# Mutating a nanobody against a DUF4440 domain-containing protein

Target, a DUF4440 domain-containing protein from Actinomycetota: MTAEIELMEERRWQAMIDKDIDALNALLHAQMRYTHSNATVDTKDSYITAIKNKVFDYRNVETKDTEIQLIGENDLGLVNGQALISVLAGGRELTLDCRYTCLWKHTDNGWQFLAWHNTPLPK

Starting nanobody, numbered sequentially rather than by an antibody scheme: QVQLVESGGGSVQAGGSLRLSCAASGSTLLRYGLGWFRQAPGKEREGVAALYTGLAESYYADSVKGRFTVSLDNAKNTVYLQMNSLKPEDTALYYCAADERGVLDVDEPDEIDYWGQGTQVTVSA

Backbone model:
């Protein structure tokens, strides 16, 4: 059960890096809310548009201390972890080292990504 | 659409400090790519600093690194450039810039959406 969420996490990160819009449309829940480090919030559509336009050009993700809990009627996957995210932004390769919480929901179309929140680690 | 107004320029002796402000109206700056540029007489406009709020990161040109700090005060919708240990070669017209795409490439000024009118900084020996 948690192995499915681990696989979905890997698929989501890879779709972001590859800018695979079809994969993102399948993986992201219609009601998704993605909260960035600057407290701005994207919906599914605005997030996919940002990926397509390379607002953040994701290059790599390394995760550690990942904890996955199935909650509700085993239809919600709660993930907590740390991520080191490499991004090409404004012609510069930058990194975001953060703790994050995200939520996956099991639907008739499989597991879909519903929510993201992160807090950058102190420098 | 956003309107940017710089202030805080002036004359100062070498070694002094100034803080430039860029107040915005029309839209919140939080989702914009933000940066500062400068242009000395007879020279090309050059990028000085950029703020990547979504990544909690900043960029600084080598000539100003360690001396200048860019920041955003979201409550005042204002970007700042704190300039310390000023040198005569910092003399320039300083511009605030904002980019709707959420990132700002200091090496591609022609692609940037919004500019202030500039504020003069003059550093005497």
């Amino acid at each position: 059960m948690t192995a499915e969420i681990e696989l979905m996490e890997e698929r989501r990160w890879q779709a972001m890096i590859d800018k695979d819009i079809d994969a993102l449309n399948a993986l992201l829940h219609a009601q998704m809310r993605y909260t960035h480090s600057n407290a701005t919030v994207d919906t599914k559509d605005s997030y996919i548009t940002a990926i397509k336009n390379k607002v953040f050009d994701y290059r790599n993700v390394e995760t550690k201390d990942t904890e996955i809990q199935l909650i509700g009627e085993n239809d919600l996957g709660l993930v907590n972890g740390q991520a080191l995210i490499s991004v090409l932004a404004g012609g510069r390769e930058l990194t975001l080292d953060c703790r994050y919480t995200c939520l996956w929901k099991h639907t008739d179309n499989g597991w879909q990504f519903l929510a993201w929140h992160n807090t950058p680690l102190p420098k | 659409q956003v309107q940017l107004v710089e202030s805080g320029g002036g004359s100062v002796q070498a070694g002094g400090s100034l803080r430039l402000s860029c107040a915005a109206s029309g839209s919140t700056l939080l989702r914009y790519g933000l940066g500062w540029f400068r242009q000395a007489p007879g020279k090309e406009r050059e990028g000085v600093a950029a703020l990547y709020t979504g990544l909690a990161e900043s960029y600084y040109a080598d000539s100003v690194k360690g001396r200048f700090t860019v920041s955003l005060d979201n409550a005042k919708n204002t970007v700042y450039l704190q300039m310390n240990s000023l040198k005569p070669e910092d003399t320039a017209l300083y511009y605030c810039a904002a980019d709707e795409r959420g990132v700002l490439d200091v090496d591609e000024p022609d692609e940037i959406d919004y500019w202030g009118q500039g504020t003069q900084v003059t550093v005497s020996a």

All structures and outcomes here are computed predictions, and none has been checked by experiment.

## Round 1: G54→V/V103→Y

With G54→V/V103→Y, the binder ranks far better than the starting design. In CDR2, G54 only grazes the target, whereas V54 rests against target H36 and F56 and makes backbone-to-backbone hydrogen bonds with S37 and N38. Binder T53 and L55 join this bonding through their backbones while giving up some packing. In CDR3, Y103 keeps target A89 and G90 but leaves V55 and F56.

Valine may steady a flexible loop while adding nonpolar surface, though the two mutations share the credit. This design becomes the baseline.

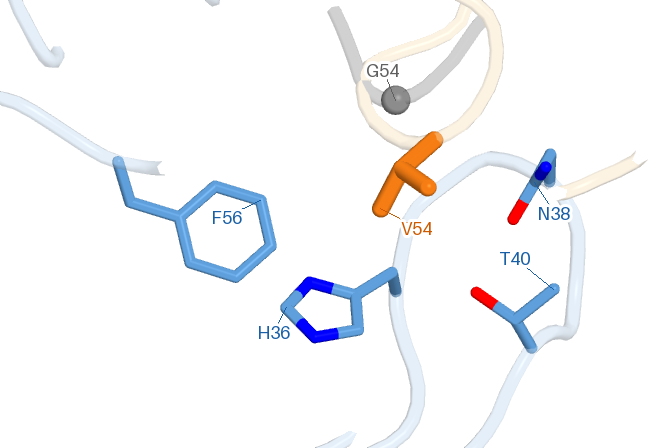
G54→V beside target H36, N38, T40 and F56, with the old side chain gray, the new one orange and target residues blue. Only one of the repeated predictions is pictured each time, with dashes for its possible hydrogen bonds; the description keeps to bonds found in a majority of the models.

## Round 2: L55→G/R101→K

The calculation strongly disfavors L55→G/R101→K. In the baseline, L55 of CDR2 lies against target F56 and V87, while R101 of CDR3 hardly reaches target V55. The mutant cannot be placed reliably, so its contacts are unknown. Removing leucine's hydrophobic side chain is a plausible cause.

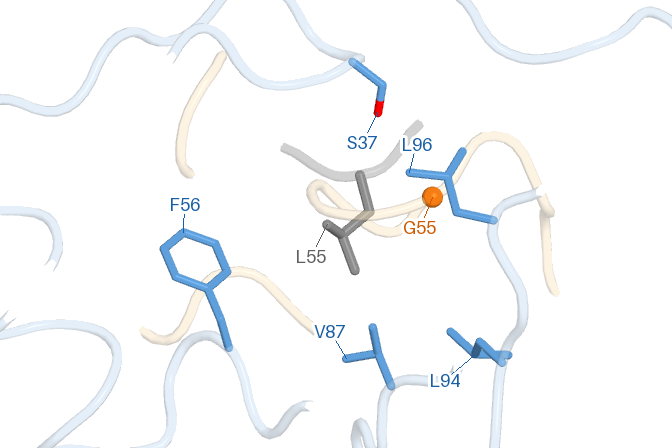
L55→G near target S37, F56, V87, L94 and L96.

## Round 3: T53→Y/L104→V

T53→Y/L104→V ranks far worse. Beforehand, the backbone of T53 in CDR2 hydrogen-bonds to target N38, and L104 in CDR3 just brushes target G90. No dependable complex emerges afterward. A bulky ring may crowd CDR2, but its effect cannot be separated from that of V104.

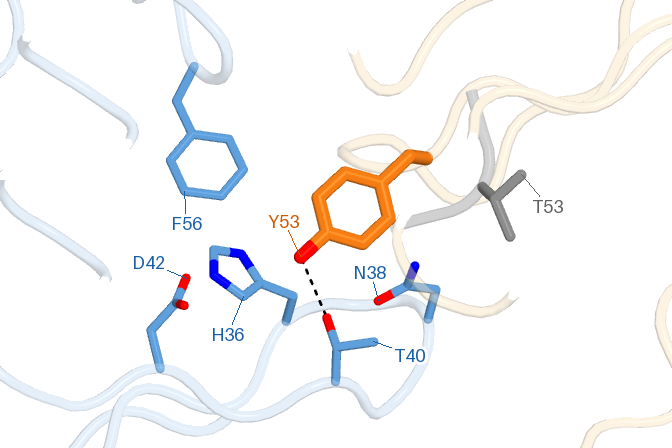
T53→Y near target H36, N38, T40, D42 and F56.

## Round 4: R31→H/D105→G

Computed binding drops sharply with R31→H/D105→G. R31 in CDR1 normally lies along target T40, hydrogen-bonds to the V41 backbone and forms a salt bridge with D42; D105 in CDR3 touches target G90. The mutant's placement is uncertain, but histidine, shorter and mostly neutral, probably cannot do arginine's work.

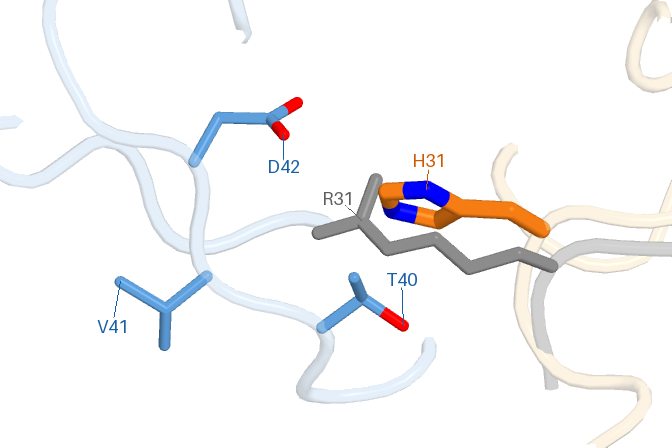
R31→H beside target T40, V41 and D42.

## Round 5: L30→Y

L30→Y, in CDR1, is expected to hurt a great deal. Tyrosine keeps the backbone hydrogen bond to target N38 but loses leucine's contact with T40. Binder R31 also loses its bond to target V41, and binder L55 separates from target S37 and F56. The larger ring appears to disturb how both loops sit.

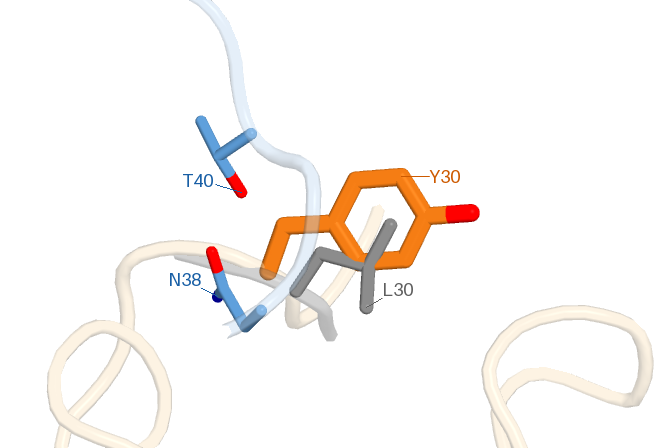
L30→Y beside target N38 and T40.

## Round 6: E57→H/L104→I

The pair E57→H/L104→I ranks worse. Position 57 in CDR2 trades a salt bridge with target K123 for contact with L94, while position 104 still only skims target G90. Binder L55 gains target L96, but the backbones of binder V54 and L55 lose their bonds to target S37. The new packing seemingly does not repay these polar losses.

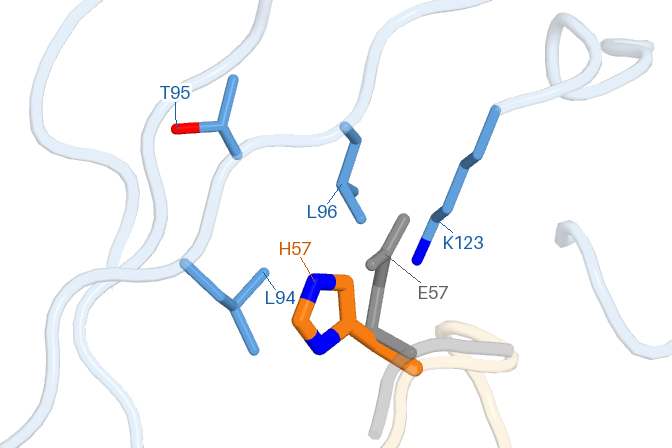
E57→H near target L94, T95, L96 and K123.

## Round 7: R31→Y

On its own, R31→Y is heavily disfavored. Tyrosine still touches target T40 but makes neither the V41 hydrogen bond nor the D42 salt bridge. Binder residues 53 to 55 also lose backbone bonds to target S37 and N38. A long, positive side chain here may therefore help hold CDR2 in place as well.

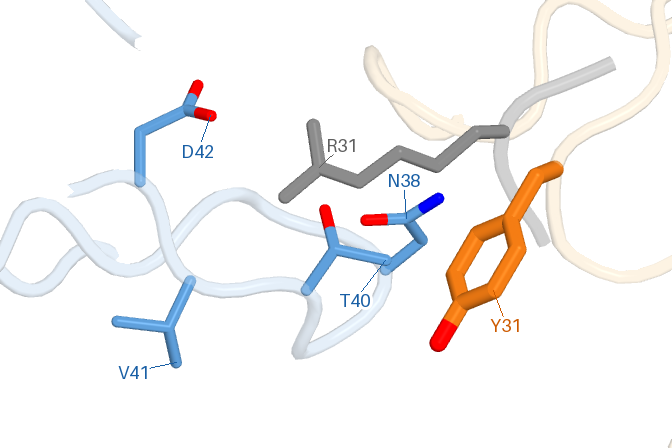
R31→Y beside target N38, T40, V41 and D42.

## Round 8: Y103→G

Y103→G sends computed binding steeply down. The CDR3 tyrosine covers target A89 and G90, whereas glycine retains only a faint touch on G90. This isolated change suggests that the patch needs a side chain against it, although glycine may also loosen the loop.

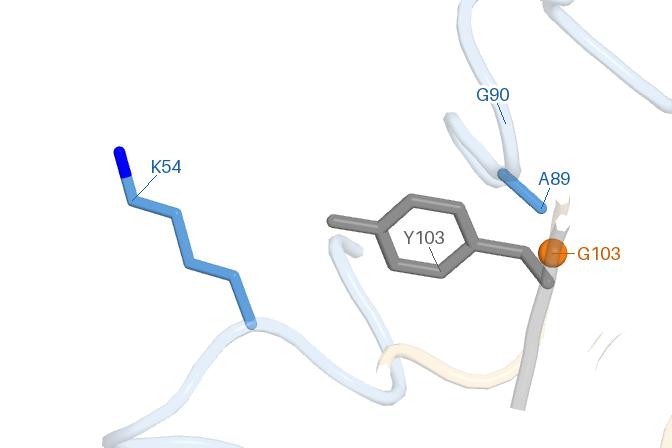
Y103→G near target K54, A89 and G90.

## Round 9: L30→F

With L30→F, the design ranks far worse. Phenylalanine preserves both the backbone bond to target N38 and the contact with T40. As with tyrosine, however, binder R31 loses its bond to target V41 and binder L55 leaves target F56. That recurrence points to the ring's bulk rather than tyrosine's hydroxyl.

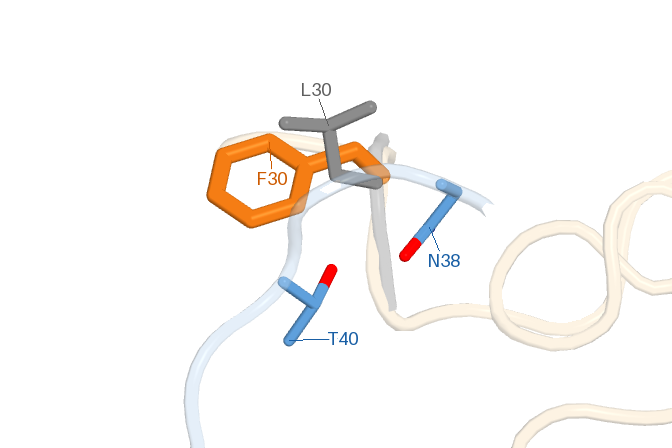
L30→F beside target N38 and T40.

## Round 10: V54→Q/D105→T

V54→Q/D105→T is expected to hurt badly. It replaces the valine lying against target H36 and F56 and the aspartate beside target G90, and no trustworthy arrangement results. Long, polar glutamine may suit those aromatic neighbors poorly, but the change at binder position 105 could also contribute.

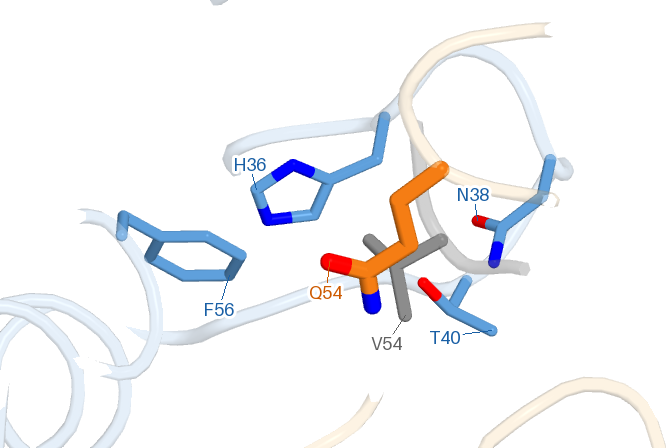
V54→Q near target H36, N38, T40 and F56.

## Round 11: L34→V

Computed binding goes up with L34→V, which enters the baseline. Neither residue at this CDR1 position contacts the target consistently. Elsewhere, binder Y52 gains a hydrogen bond to the target V55 backbone and contact with V87, binder E57 reaches target L96, and binder Y59 loses a hydrogen bond to target R92. The effect looks indirect, perhaps because a smaller side chain lets CDR2 settle differently.

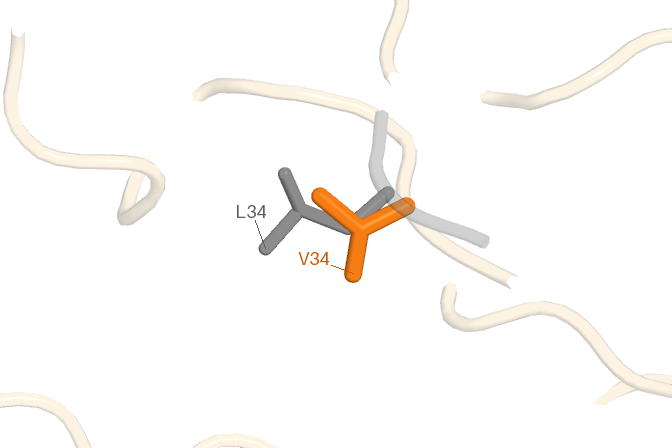
L34→V, with no target residue close enough to be drawn.

## Round 12: D107→R

D107→R is disfavored by the calculation. Reversing this CDR3 charge replaces a salt bridge to target R92 with a contact at G91. Binder V106 also loses target R92, and binder E57 loses target L96. Repulsion between the two arginines is a reasonable explanation.

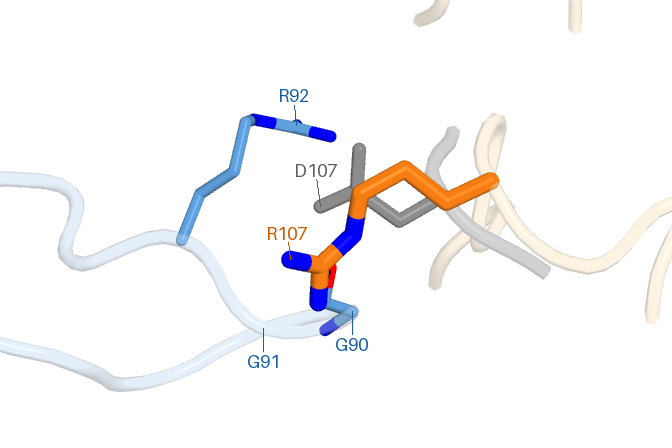
D107→R beside target G90, G91 and R92.

## Round 13: E57→L/V106→W

E57→L/V106→W ranks better, and both mutations are carried forward. Position 57 gives up its salt bridge with target K123 and extends its packing from L96 alone to L94, T95 and L96. In CDR3, W106 meets target R92, as valine does. Binder A56 gains target S37 and binder Y59 gains target L94, although binder D107 loses its salt bridge to target R92.

Leucine plausibly suits this leucine-bearing strand, but tryptophan's broad face against arginine may help too.

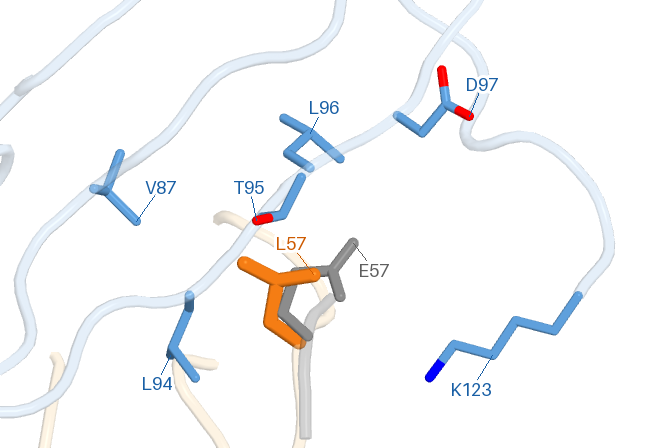
E57→L near target V87, L94, T95, L96 and K123.

## Round 14: T53→S

T53→S leaves computed binding essentially unchanged, so the baseline keeps threonine. Serine makes the same backbone hydrogen bond to target N38, and only the contact of binder Y52 with target V87 disappears. Threonine's methyl group seems dispensable, as befits a residue that interacts through its backbone.

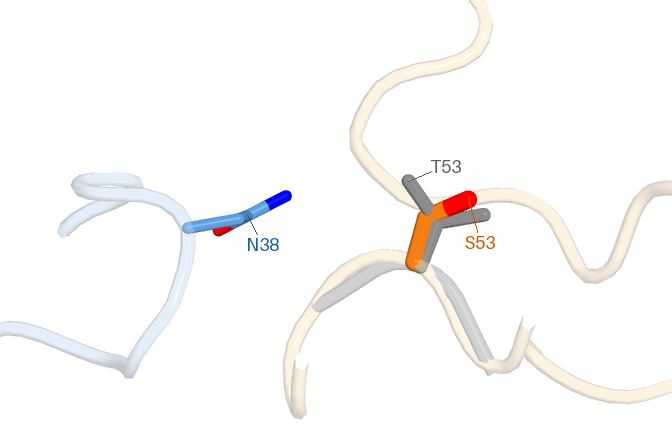
T53→S beside target N38.

## Round 15: L57→E/Y103→V

Restoring two starting residues with L57→E/Y103→V is strongly disfavored. Glutamate recovers the salt bridge to target K123 but abandons L94, T95 and L96. Binder V103 touches target A89, as the baseline tyrosine does. Binder L55 and A56 lose target F56 and S37, respectively. The losses cluster in CDR2, suggesting that packing at 57 is worth more than the charge pair.

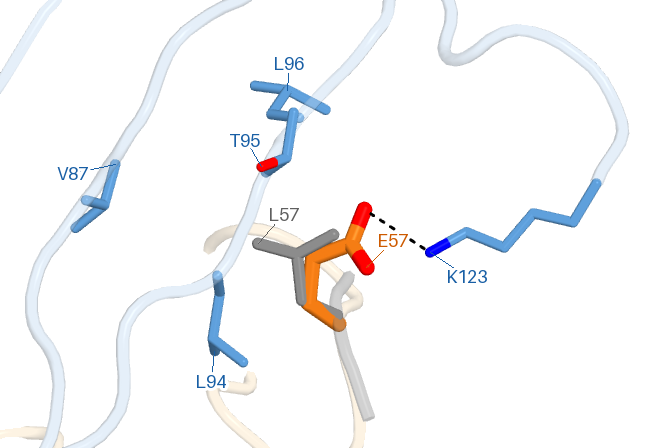
L57→E near target V87, L94, T95, L96 and K123.

## Round 16: L30→S/Y103→V

Computed binding goes down with L30→S/Y103→V. Serine keeps the backbone bond to target N38 but loses T40, probably because it is too short, while binder V103 retains target A89. Binder D105 gains target G90, and binder Y52 loses target L94. The drop is milder than in round 15, hinting that L57→E adds to the damage there, though neither round isolates Y103→V.

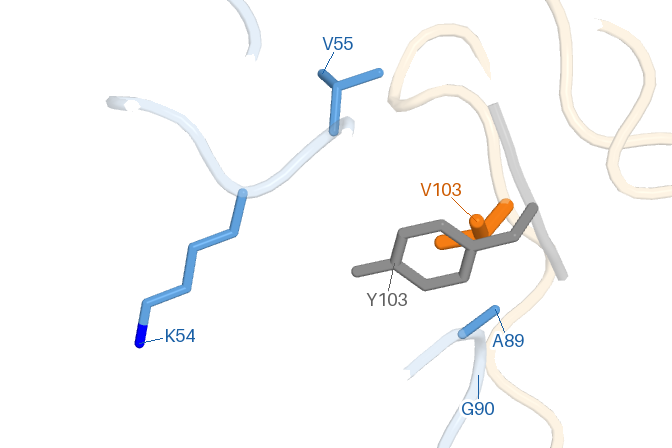
Y103→V near target K54, V55, A89 and G90.

## Round 17: R31→K/Y52→M

R31→K/Y52→M ranks about level with the baseline and is not adopted. Lysine keeps the salt bridge to target D42 without arginine's contacts at T40 and V41. In CDR2, methionine holds target A89 and L94 but loses V87 and the hydrogen bond to V55. Binder A56 also leaves target S37. Positive charge at 31 and hydrophobic bulk at 52 may be what matters most.

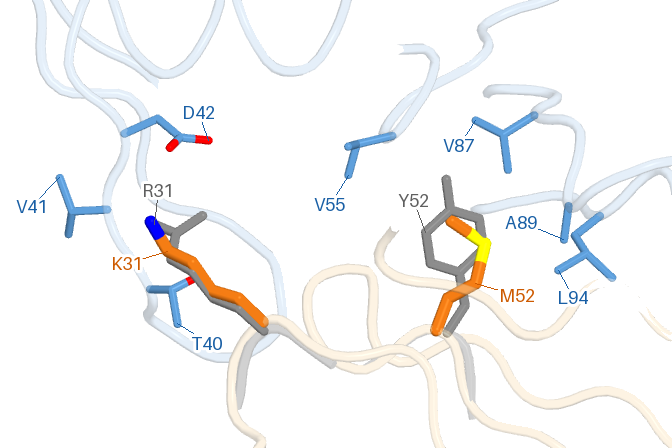
Y52→M and R31→K with target T40, V41, D42, V55, V87, A89 and L94.

## Round 18: V54→F/Y59→F

V54→F/Y59→F, both in CDR2, ranks far worse. F54 keeps valine's contacts and adds target V55, while binder F59 still meets target R92 and L94. Binder L55 and D105 gain target L96 and G90, respectively, but hydrogen bonds vanish between binder R31 and target V41 and between binder L55 and target S37. Crowding at 54 is possible, yet the contacts do not fully explain so large a drop.

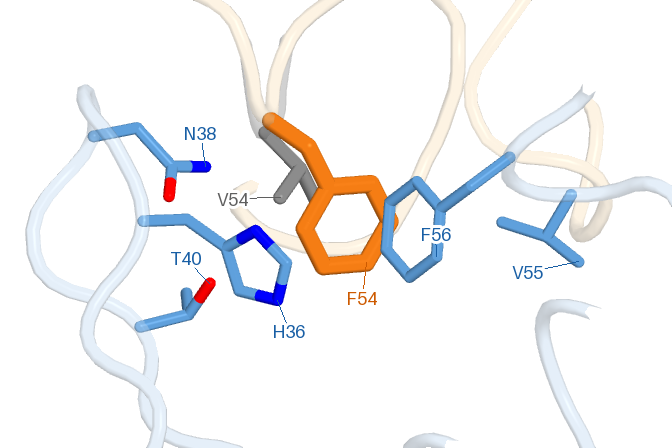
V54→F near target H36, N38, T40, V55 and F56.

## The final design

The best design is the baseline from round 13, carrying L34→V/G54→V/E57→L/V103→Y/V106→W. It ranks far better than the start, and its interface is predicted with confidence.

Final sequence: QVQLVESGGGSVQAGGSLRLSCAASGSTLLRYGVGWFRQAPGKEREGVAALYTVLALSYYADSVKGRFTVSLDNAKNTVYLQMNSLKPEDTALYYCAADERGYLDWDEPDEIDYWGQGTQVTVSA

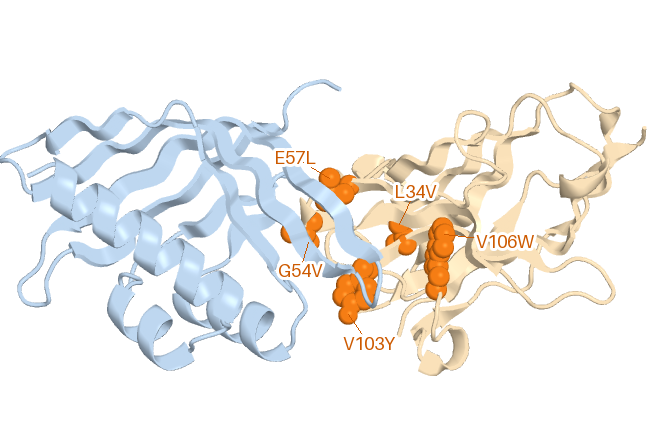
The final complex, with the target pale blue, the binder pale orange and side chains that differ from the start as orange spheres.

## What this target wants from a binder

The predictions favor a CDR2 whose backbone at 53 to 55 hydrogen-bonds to target S37 and N38, surrounded by moderately sized hydrophobic side chains. Binder V54 meets target H36 and F56, binder L55 meets target F56 and V87, and binder L57 follows the target strand from L94 to L96. Position 53 accepts threonine or serine, and 52 appears to accept tyrosine or methionine.

In CDR1, they favor leucine at 30 against target T40, a long positive residue at 31 facing target D42, and valine at 34 away from the contact surface. In CDR3, the best-ranked arrangement sets Y103 against target A89 and W106 against target R92.

The clearest things to avoid are aromatic rings at binder position 30, tyrosine at 31, glycine at 103 and arginine at 107. Paired mutations also caution against tyrosine at 53, glutamine or phenylalanine at 54 and glycine at 55. Extra packing is not expected to help when it comes at the cost of the backbone hydrogen bonds to target S37.